# Tuning a minibinder against a bacterial tRNA methyltransferase

The target is a bacterial tRNA (cytidine(34)-2'-O)-methyltransferase: MFNIALLWPQIPPNTGNIIRLCANIGCHLHLILPMGFSLQDKQLRRAGLDYHDLTHITQHQNFDAFMRYVQQHQRRPLLCTSKAGQRYDHVTFQASDTLLFGPETIEIPQTIMSMIPEKDRLRIPMQAGARCLNLANAVSVIAYEAWRQMDFIQGK

The starting design is a helical minibinder of 91 residues: MSARIARLTEEEVLAEVEALARTIVARLRARGVAPADARQIERLAAKGRDDGDANAQRGLMRLLIFFSPGDPEMFERLQVLYQRWLEHRNQ

Here is the predicted structure of the unmutated complex.
């Protein structure tokens, strides 16, 4: 099953929604530190997450640690960014994919962008002049397309 | 955490972060590397300073930490400054 990765998550409700999503669709979540809150944060726990929702989360100390993990496990990191030339629906997703999303409040550093081949970058199309999607919404859009391509494996 | 940094006020933390931001931008420009990142660091520093924007301040510290592993003393200092900033924001 494909995985989700969040670079430097900053907003607890967004991360809480994404943890719930990952638990619901059966994919592992990677959190790339630093982040502005703890997984034990009361605001995150008040989102209704239980202990089982948190058992499929891996934290990485930094981006380099995440990239070493991905390399060691032979996973393909796919970068989801509005700057990608390729629409997300033109990508063939694989079980070895890790869908990487940037932080809510800053642009992904160019040095991180440059580590991901252009063919492995994808975007959600939007109308001209539209504002960026909320992070949890963007994750949901990409994750459900990837899962649809896998015929919603283990889904009902 | 350094005993000196543990005593810094939020304003003092941000002043040290901004000084480190100028150092990192100067290094990136001297190497001719990542000009878009240097500009983003400057934008976030200005927005955090001029508008008191906490999201810009947080984003700035995250970018600086990302660009500092080649200087272990600076990397450690930024991590401690970031933790001190978090303590101020969570009070």
């Amino acid at each position: 099953m494909f995985n989700i990765a969040l670079l430097w998550p900053q907003i607890p409700p967004n991360t809480g929604n994404i943890i719930r999503l990952c638990a619901n669709i059966g994919c592992h979540l990677h959190l790339i530190l630093p982040m502005g809150f703890s997984l034990q944060d009361k605001q995150l726990r008040r989102a209704g997450l239980d202990y089982h929702d948190l058992t499929h989360i891996t934290q990485h100390q930094n981006f380099d640690a995440f990239m070493r993990y991905v390399q060691q496990h032979q996973r393909r990191p796919l970068l989801c960014t509005s700057k990608a030339g390729q629409r997300y629906d033109h990508v063939t997703f694989q079980a070895s994919d890790t869908l990487l999303f940037g932080p809510e409040t800053i642009e992904i550093p160019q040095t991180i962008m440059s580590m991901i081949p252009e063919k492995d970058r994808l975007r959600i199309p939007m109308q001209a002049g539209a504002r960026c999607l909320n992070l949890a919404n963007a994750v949901s859009v990409i994750a459900y397309e990837a899962w649809r391509q896998m015929d919603f494996i283990q889904g009902k | 955490m350094s005993a000196r940094i543990a005593r810094l006020t939020e304003e003092e933390v941000l002043a040290e972060v901004e000084a480190l931001a100028r150092t990192i931008v100067a290094r990136l420009r001297a190497r001719g590397v990542a000009p878009a990142d240097a500009r983003q660091i400057e934008r976030l520093a200005a927005k955090g300073r001029d508008d008191g924007d906490a999201n810009a301040q947080r984003g700035l510290m995250r970018l600086l930490i990302f660009f500092s592993p080649g200087d272990p003393e600076m990397f450690e200092r930024l991590q401690v400054l970031y933790q001190r900033w978090l303590e101020h924001r969570n009070q």

The site on the target is mostly loops: Trp8 to Gln10, Pro34 to Gly36, and a stretch containing Thr105, Ile106, Glu107 and Pro109. Helices contribute Phe63, Gln110, Thr111, Ile112 and Met115. The binder faces this surface with its third, fourth and fifth helices.

All structures and binding effects here are computed predictions, not measurements. Each candidate is compared with the parent sequence, meaning the best design so far.

## Arg62Gln

Computed binding goes up sharply with Arg62Gln, in helix 4. The arginine lies against target Trp8, Gln10 and Met35 and hydrogen-bonds to the Pro9 backbone. Glutamine instead bonds to target Gln10 and the backbones of Trp8 and Pro34. Its shorter side chain can both donate and accept hydrogen bonds, which probably suits it to bridging these two loops. This candidate becomes the parent sequence.

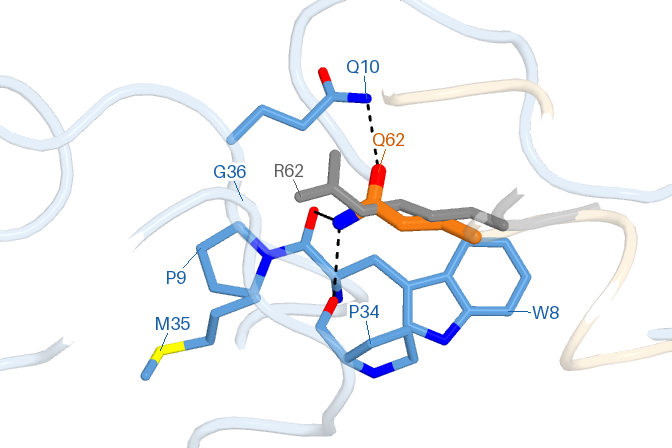
Arg62Gln, with the old side chain in gray, the new one in orange, and target residues including Trp8, Gln10 and Pro34 in blue. Here and below, any dashes link polar atoms that lie close in one sampled model; the text goes by what most predictions agree on, which may be fewer bonds.

## Ala34His, Tyr82Val and Leu86Phe

Together, Ala34His, Tyr82Val and Leu86Phe leave predicted affinity about the same. In helix 5, valine gives up the tyrosine's packing and hydrogen bonds along target Pro34 to Gly36, while binder Phe86 keeps the leucine's contact with Gly36. His34, in a binder loop, settles against target Gln110 and Thr111. Gains may offset losses, but the effects cannot be separated, and none of the mutations is kept.

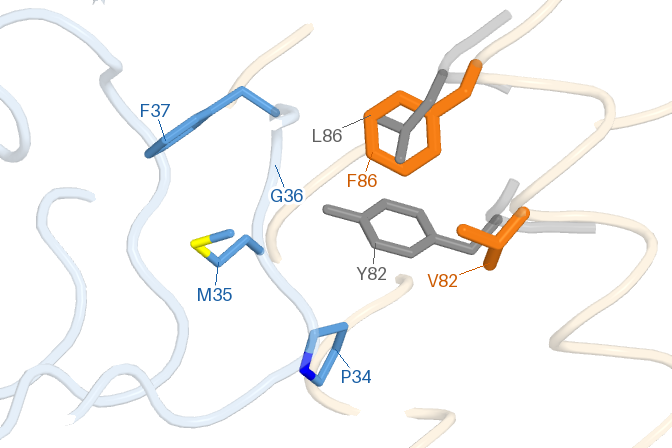
Tyr82Val and Leu86Phe beside target Pro34, Met35, Gly36 and Phe37.

## Ala36Gln

Ala36Gln, in helix 3, makes little difference to computed binding. Alanine only grazes target Gln110, whereas glutamine rests against it. The added contact brings no evident benefit, so alanine stays.

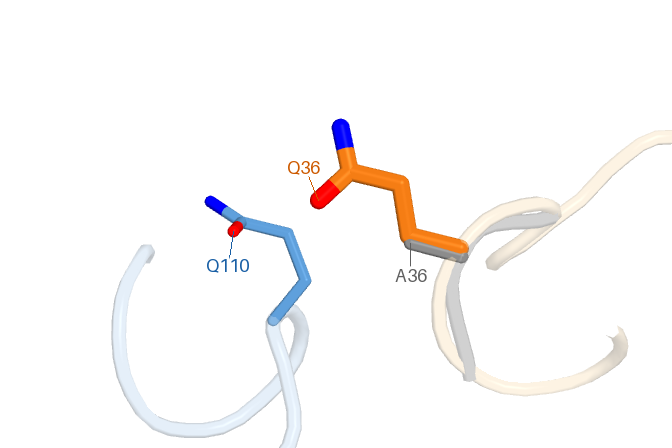
Ala36Gln next to target Gln110.

## Leu86Asn

Predicted affinity holds steady with Leu86Asn. Both side chains touch target Gly36, suggesting that this helix 5 position need not be hydrophobic. The parent sequence keeps leucine.

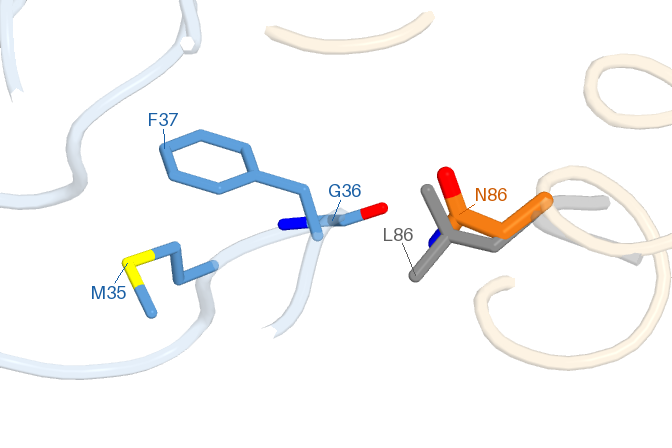
Leu86Asn near target Met35, Gly36 and Phe37.

## Phe66Ile

With Phe66Ile, computed binding goes down steeply. The helix 4 phenylalanine spans target Trp8, Pro109, Thr111 and Ile112. Isoleucine keeps only Trp8 of these and picks up Pro34, while binder Asp37 loses its hydrogen bonds to target Thr111. The smaller, branched side chain seems unable to fill this largely hydrophobic patch.

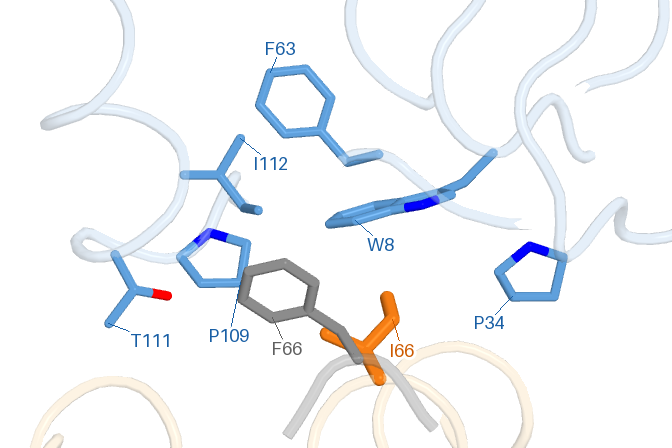
Phe66Ile among target Trp8, Pro34, Phe63, Pro109, Thr111 and Ile112.

## Asp37Phe

Asp37Phe brings a large decrease in predicted affinity. From helix 3, aspartate hydrogen-bonds to the backbones of target Gln110 and Thr111 and to the threonine's side chain. A small carboxylate suits the exposed backbone NH groups at the start of a helix, and phenylalanine cannot replace those bonds. The candidate has no reliably modelled binding position, so its contacts are unknown.

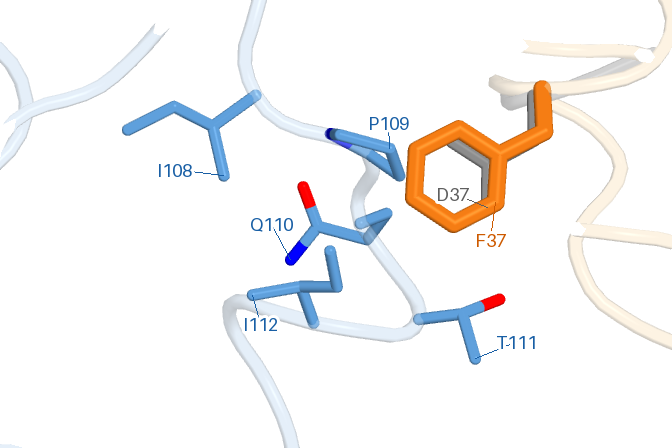
Asp37Phe overlaid on the parent sequence's pose, beside target Pro109, Gln110 and Thr111.

## Asp50Glu

Computed binding is essentially unchanged by Asp50Glu. Neither side chain makes lasting contact with the target from this part of helix 3, and the charge is the same. The mutation is not kept.

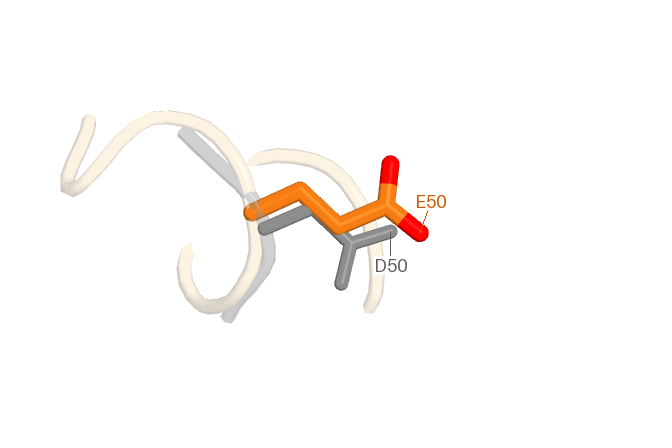
Asp50Glu, with no target residue near enough to draw.

## Phe67Ile

Predicted affinity decreases greatly with Phe67Ile, in helix 4. Phenylalanine leans on target Thr111, but isoleucine finds no stable partner, and the binder sits differently on the target. The ring may help set the binder's orientation.

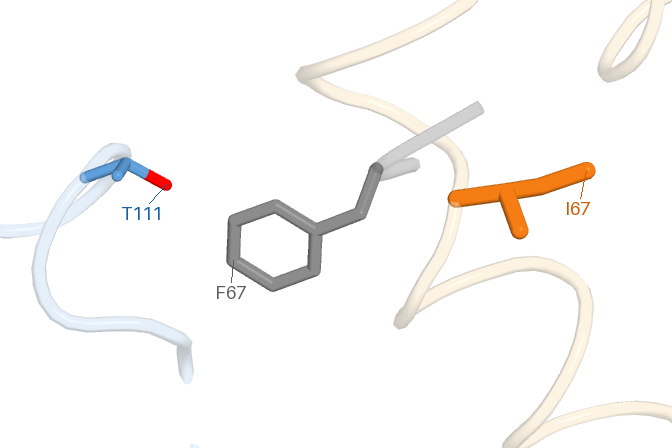
Phe67Ile and target Thr111.

## Phe67Leu

Phe67Leu also sends computed binding far down. Leucine hardly reaches target Thr111, and binder Leu63 loses target Trp8. New contacts between binder Ala36 and target Gln110 do not compensate. Hydrophobicity alone appears insufficient at position 67, where a flat ring may matter more.

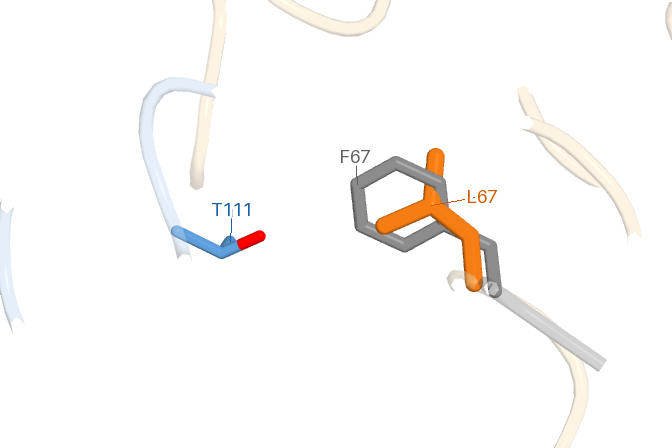
Phe67Leu near target Thr111.

## Arg43Ser, Asn55Gln and Ile65Met

Combining Arg43Ser, Asn55Gln and Ile65Met decreases predicted affinity. Serine removes helix 3's salt bridge to target Glu107, while the two helix 4 replacements keep their respective contacts with target Thr105 and Pro34. Binder Gln62 and Tyr82 also lose hydrogen bonds to the target backbone. The missing salt bridge is a plausible cause, though it is not tested alone.

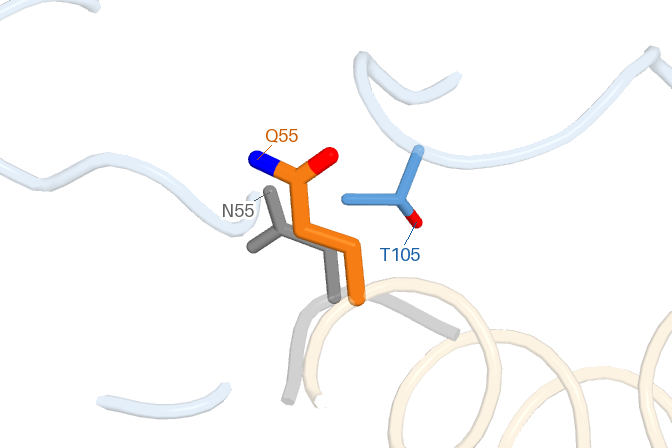
Asn55Gln beside target Thr105.

## Tyr82Ile

Computed binding goes down by a wide margin with Tyr82Ile. Tyrosine covers target Pro34 and Met35 and bonds to that loop's backbone; isoleucine holds none of it, and binder Leu86 loses target Gly36. Losing the ring is probably costly here. The earlier candidate containing Tyr82Val holds level without it, perhaps because its other mutations compensate.

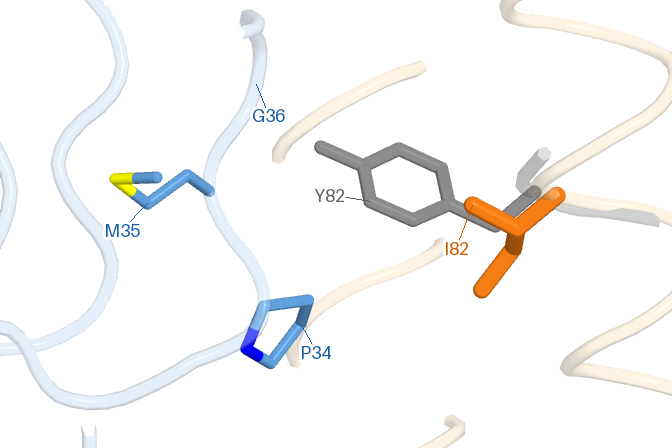
Tyr82Ile with target Pro34, Met35 and Gly36.

## Asp37Leu, Phe67Tyr and Asn90Ile

The candidate carrying Asp37Leu, Phe67Tyr and Asn90Ile shows a steep decrease in predicted affinity. It cannot be placed on the target with confidence. In the parent sequence, Phe67 touches target Thr111 and Asn90 only brushes target Asp41. Leucine cannot reproduce the hydrogen bonds of binder Asp37, making it a likely contributor, but the other mutations may share the blame.

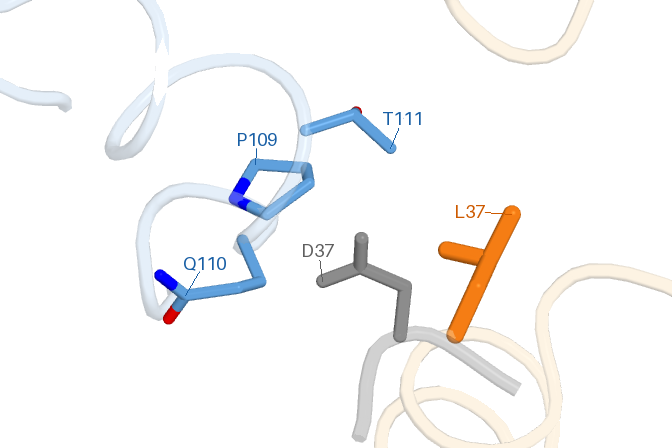
Asp37Leu near target Pro109, Gln110 and Thr111.

## Phe66Gln

Phe66Gln drives computed binding sharply down. Glutamine still reaches target Trp8 and Ile112 but loses Pro109 and Thr111. As with isoleucine, the likely shortcoming is the lack of a broad, nonpolar ring.

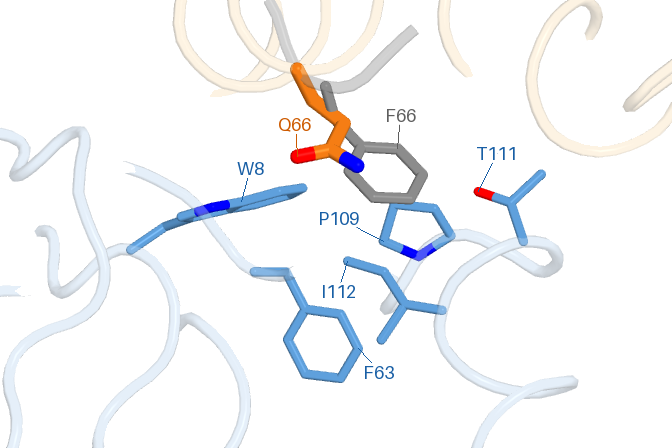
Phe66Gln among target Trp8, Phe63, Pro109, Thr111 and Ile112.

## Arg58Met

Predicted affinity increases with Arg58Met, in helix 4. Both side chains lie against target Gln10 and Gly36. Elsewhere, binder Leu63 regains target Ile106 and binder Ile65 loses target Pro34, so the contacts offer no clear explanation. Methionine may provide similar packing without the cost of partly burying a charge. The mutation joins Arg62Gln in the parent sequence.

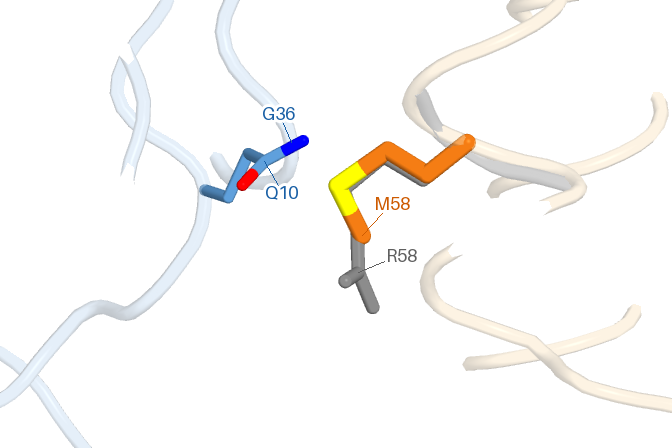
Arg58Met with target Gln10 and Gly36.

## Leu44Lys, Leu63Tyr and Phe66Ile

With Leu44Lys, Leu63Tyr and Phe66Ile, computed binding goes down heavily, and no dependable complex emerges. The original residues form a hydrophobic cluster over target Trp8, Ile106, Pro109 and their neighbors. Phe66Ile is already damaging alone in an earlier parent sequence, so this says little about the added charge at 44 or bulk at 63.

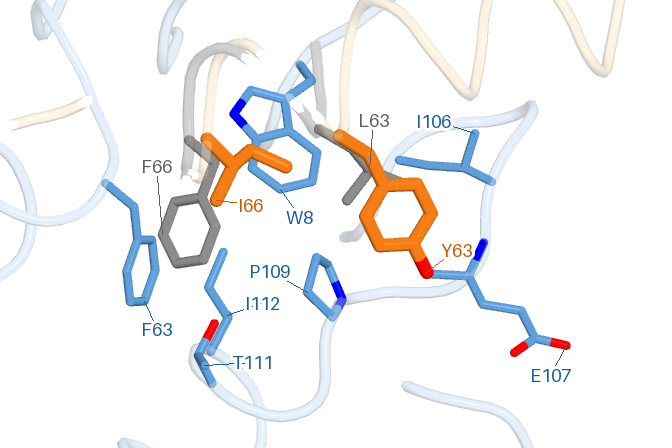
Phe66Ile and Leu63Tyr near target residues including Trp8, Ile106 and Pro109.

## Asp37Glu

Asp37Glu decreases predicted affinity. Glutamate keeps the charge and the hydrogen bond to the target's Gln110 backbone, but loses those to Thr111. The extra methylene probably carries the carboxylate out of alignment, so aspartate stays.

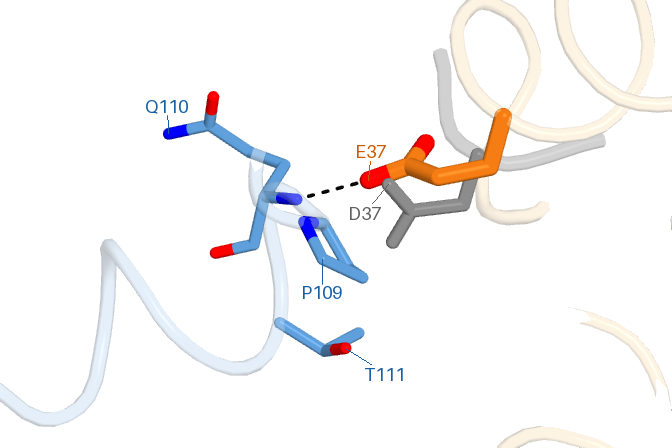
Asp37Glu beside target Pro109, Gln110 and Thr111.

## Leu63Val, Pro69Ala and Tyr82Phe

Computed binding goes up when Leu63Val, Pro69Ala and Tyr82Phe arrive together. Valine only skims target Trp8, Ile106 and Pro109, where leucine sits closely. Phenylalanine still covers target Pro34 and Met35, without tyrosine's hydrogen bond. Neither residue at binder position 69 engages the target, though replacing proline may steady helix 4. Binder Ile65 and Phe67 gain contacts with target Pro34 and Pro109, respectively. No single mutation can take the credit, and all three enter the parent sequence.

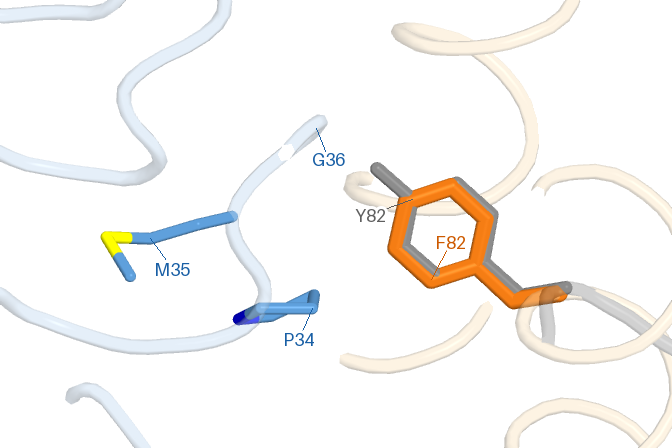
Tyr82Phe beside target Pro34, Met35 and Gly36.

## Phe67His

Predicted affinity hardly moves with Phe67His. Phenylalanine contacts target Pro109 and Thr111, while histidine only grazes Thr111, so the contacts do not explain the tolerance. Histidine's flat ring may offer something leucine and isoleucine lack, although the parent sequence also differs. Phenylalanine is retained.

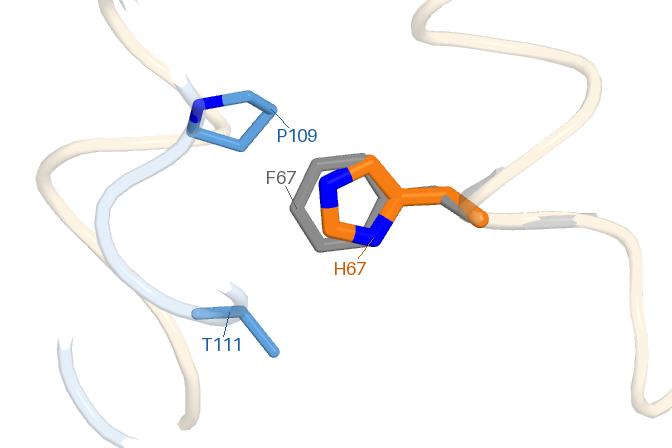
Phe67His near target Pro109 and Thr111.

## What this target wants from a binder

The best design carries Arg58Met, Arg62Gln, Leu63Val, Pro69Ala and Tyr82Phe. Its interface is confidently modelled, and its predicted affinity is far above that of the start.

Its sequence is: MSARIARLTEEEVLAEVEALARTIVARLRARGVAPADARQIERLAAKGRDDGDANAQMGLMQVLIFFSAGDPEMFERLQVLFQRWLEHRNQ

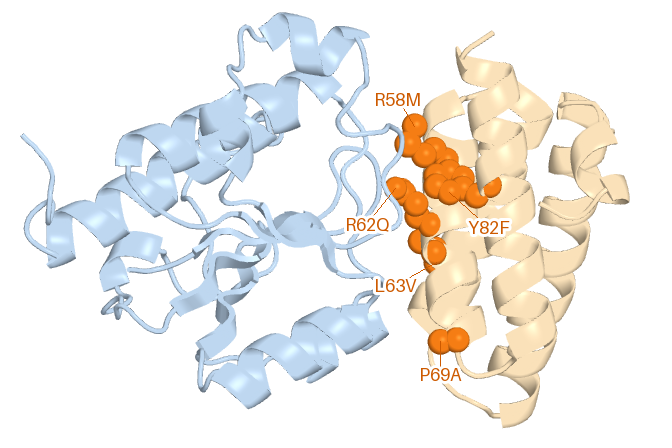
The final complex, with the target in pale blue, the binder in pale orange, and side chains that differ from the start as orange spheres.

The predictions favor two precisely placed polar residues on the binder: aspartate at 37, bonding to target Gln110 and Thr111, and glutamine at 62, bridging the target's Trp8 and Pro34 loops. They also favor phenylalanine at 66 against target Trp8, Phe63 and Ile112, a flat ring at 67 beside target Thr111, and an aromatic ring at 82 over target Pro34 and Met35, where the hydroxyl appears dispensable.

Methionine is preferred to arginine at binder position 58, and the salt bridge from Arg43 to target Glu107 is probably worth preserving. Binder positions 36, 50 and 86 tolerate the replacements tried.

The changes to avoid, on these predictions, are a longer or hydrophobic side chain at 37, a return to arginine at 62, and a side chain without a ring at 66 or 67. Removing the ring at 82 is also a risk unless other changes compensate.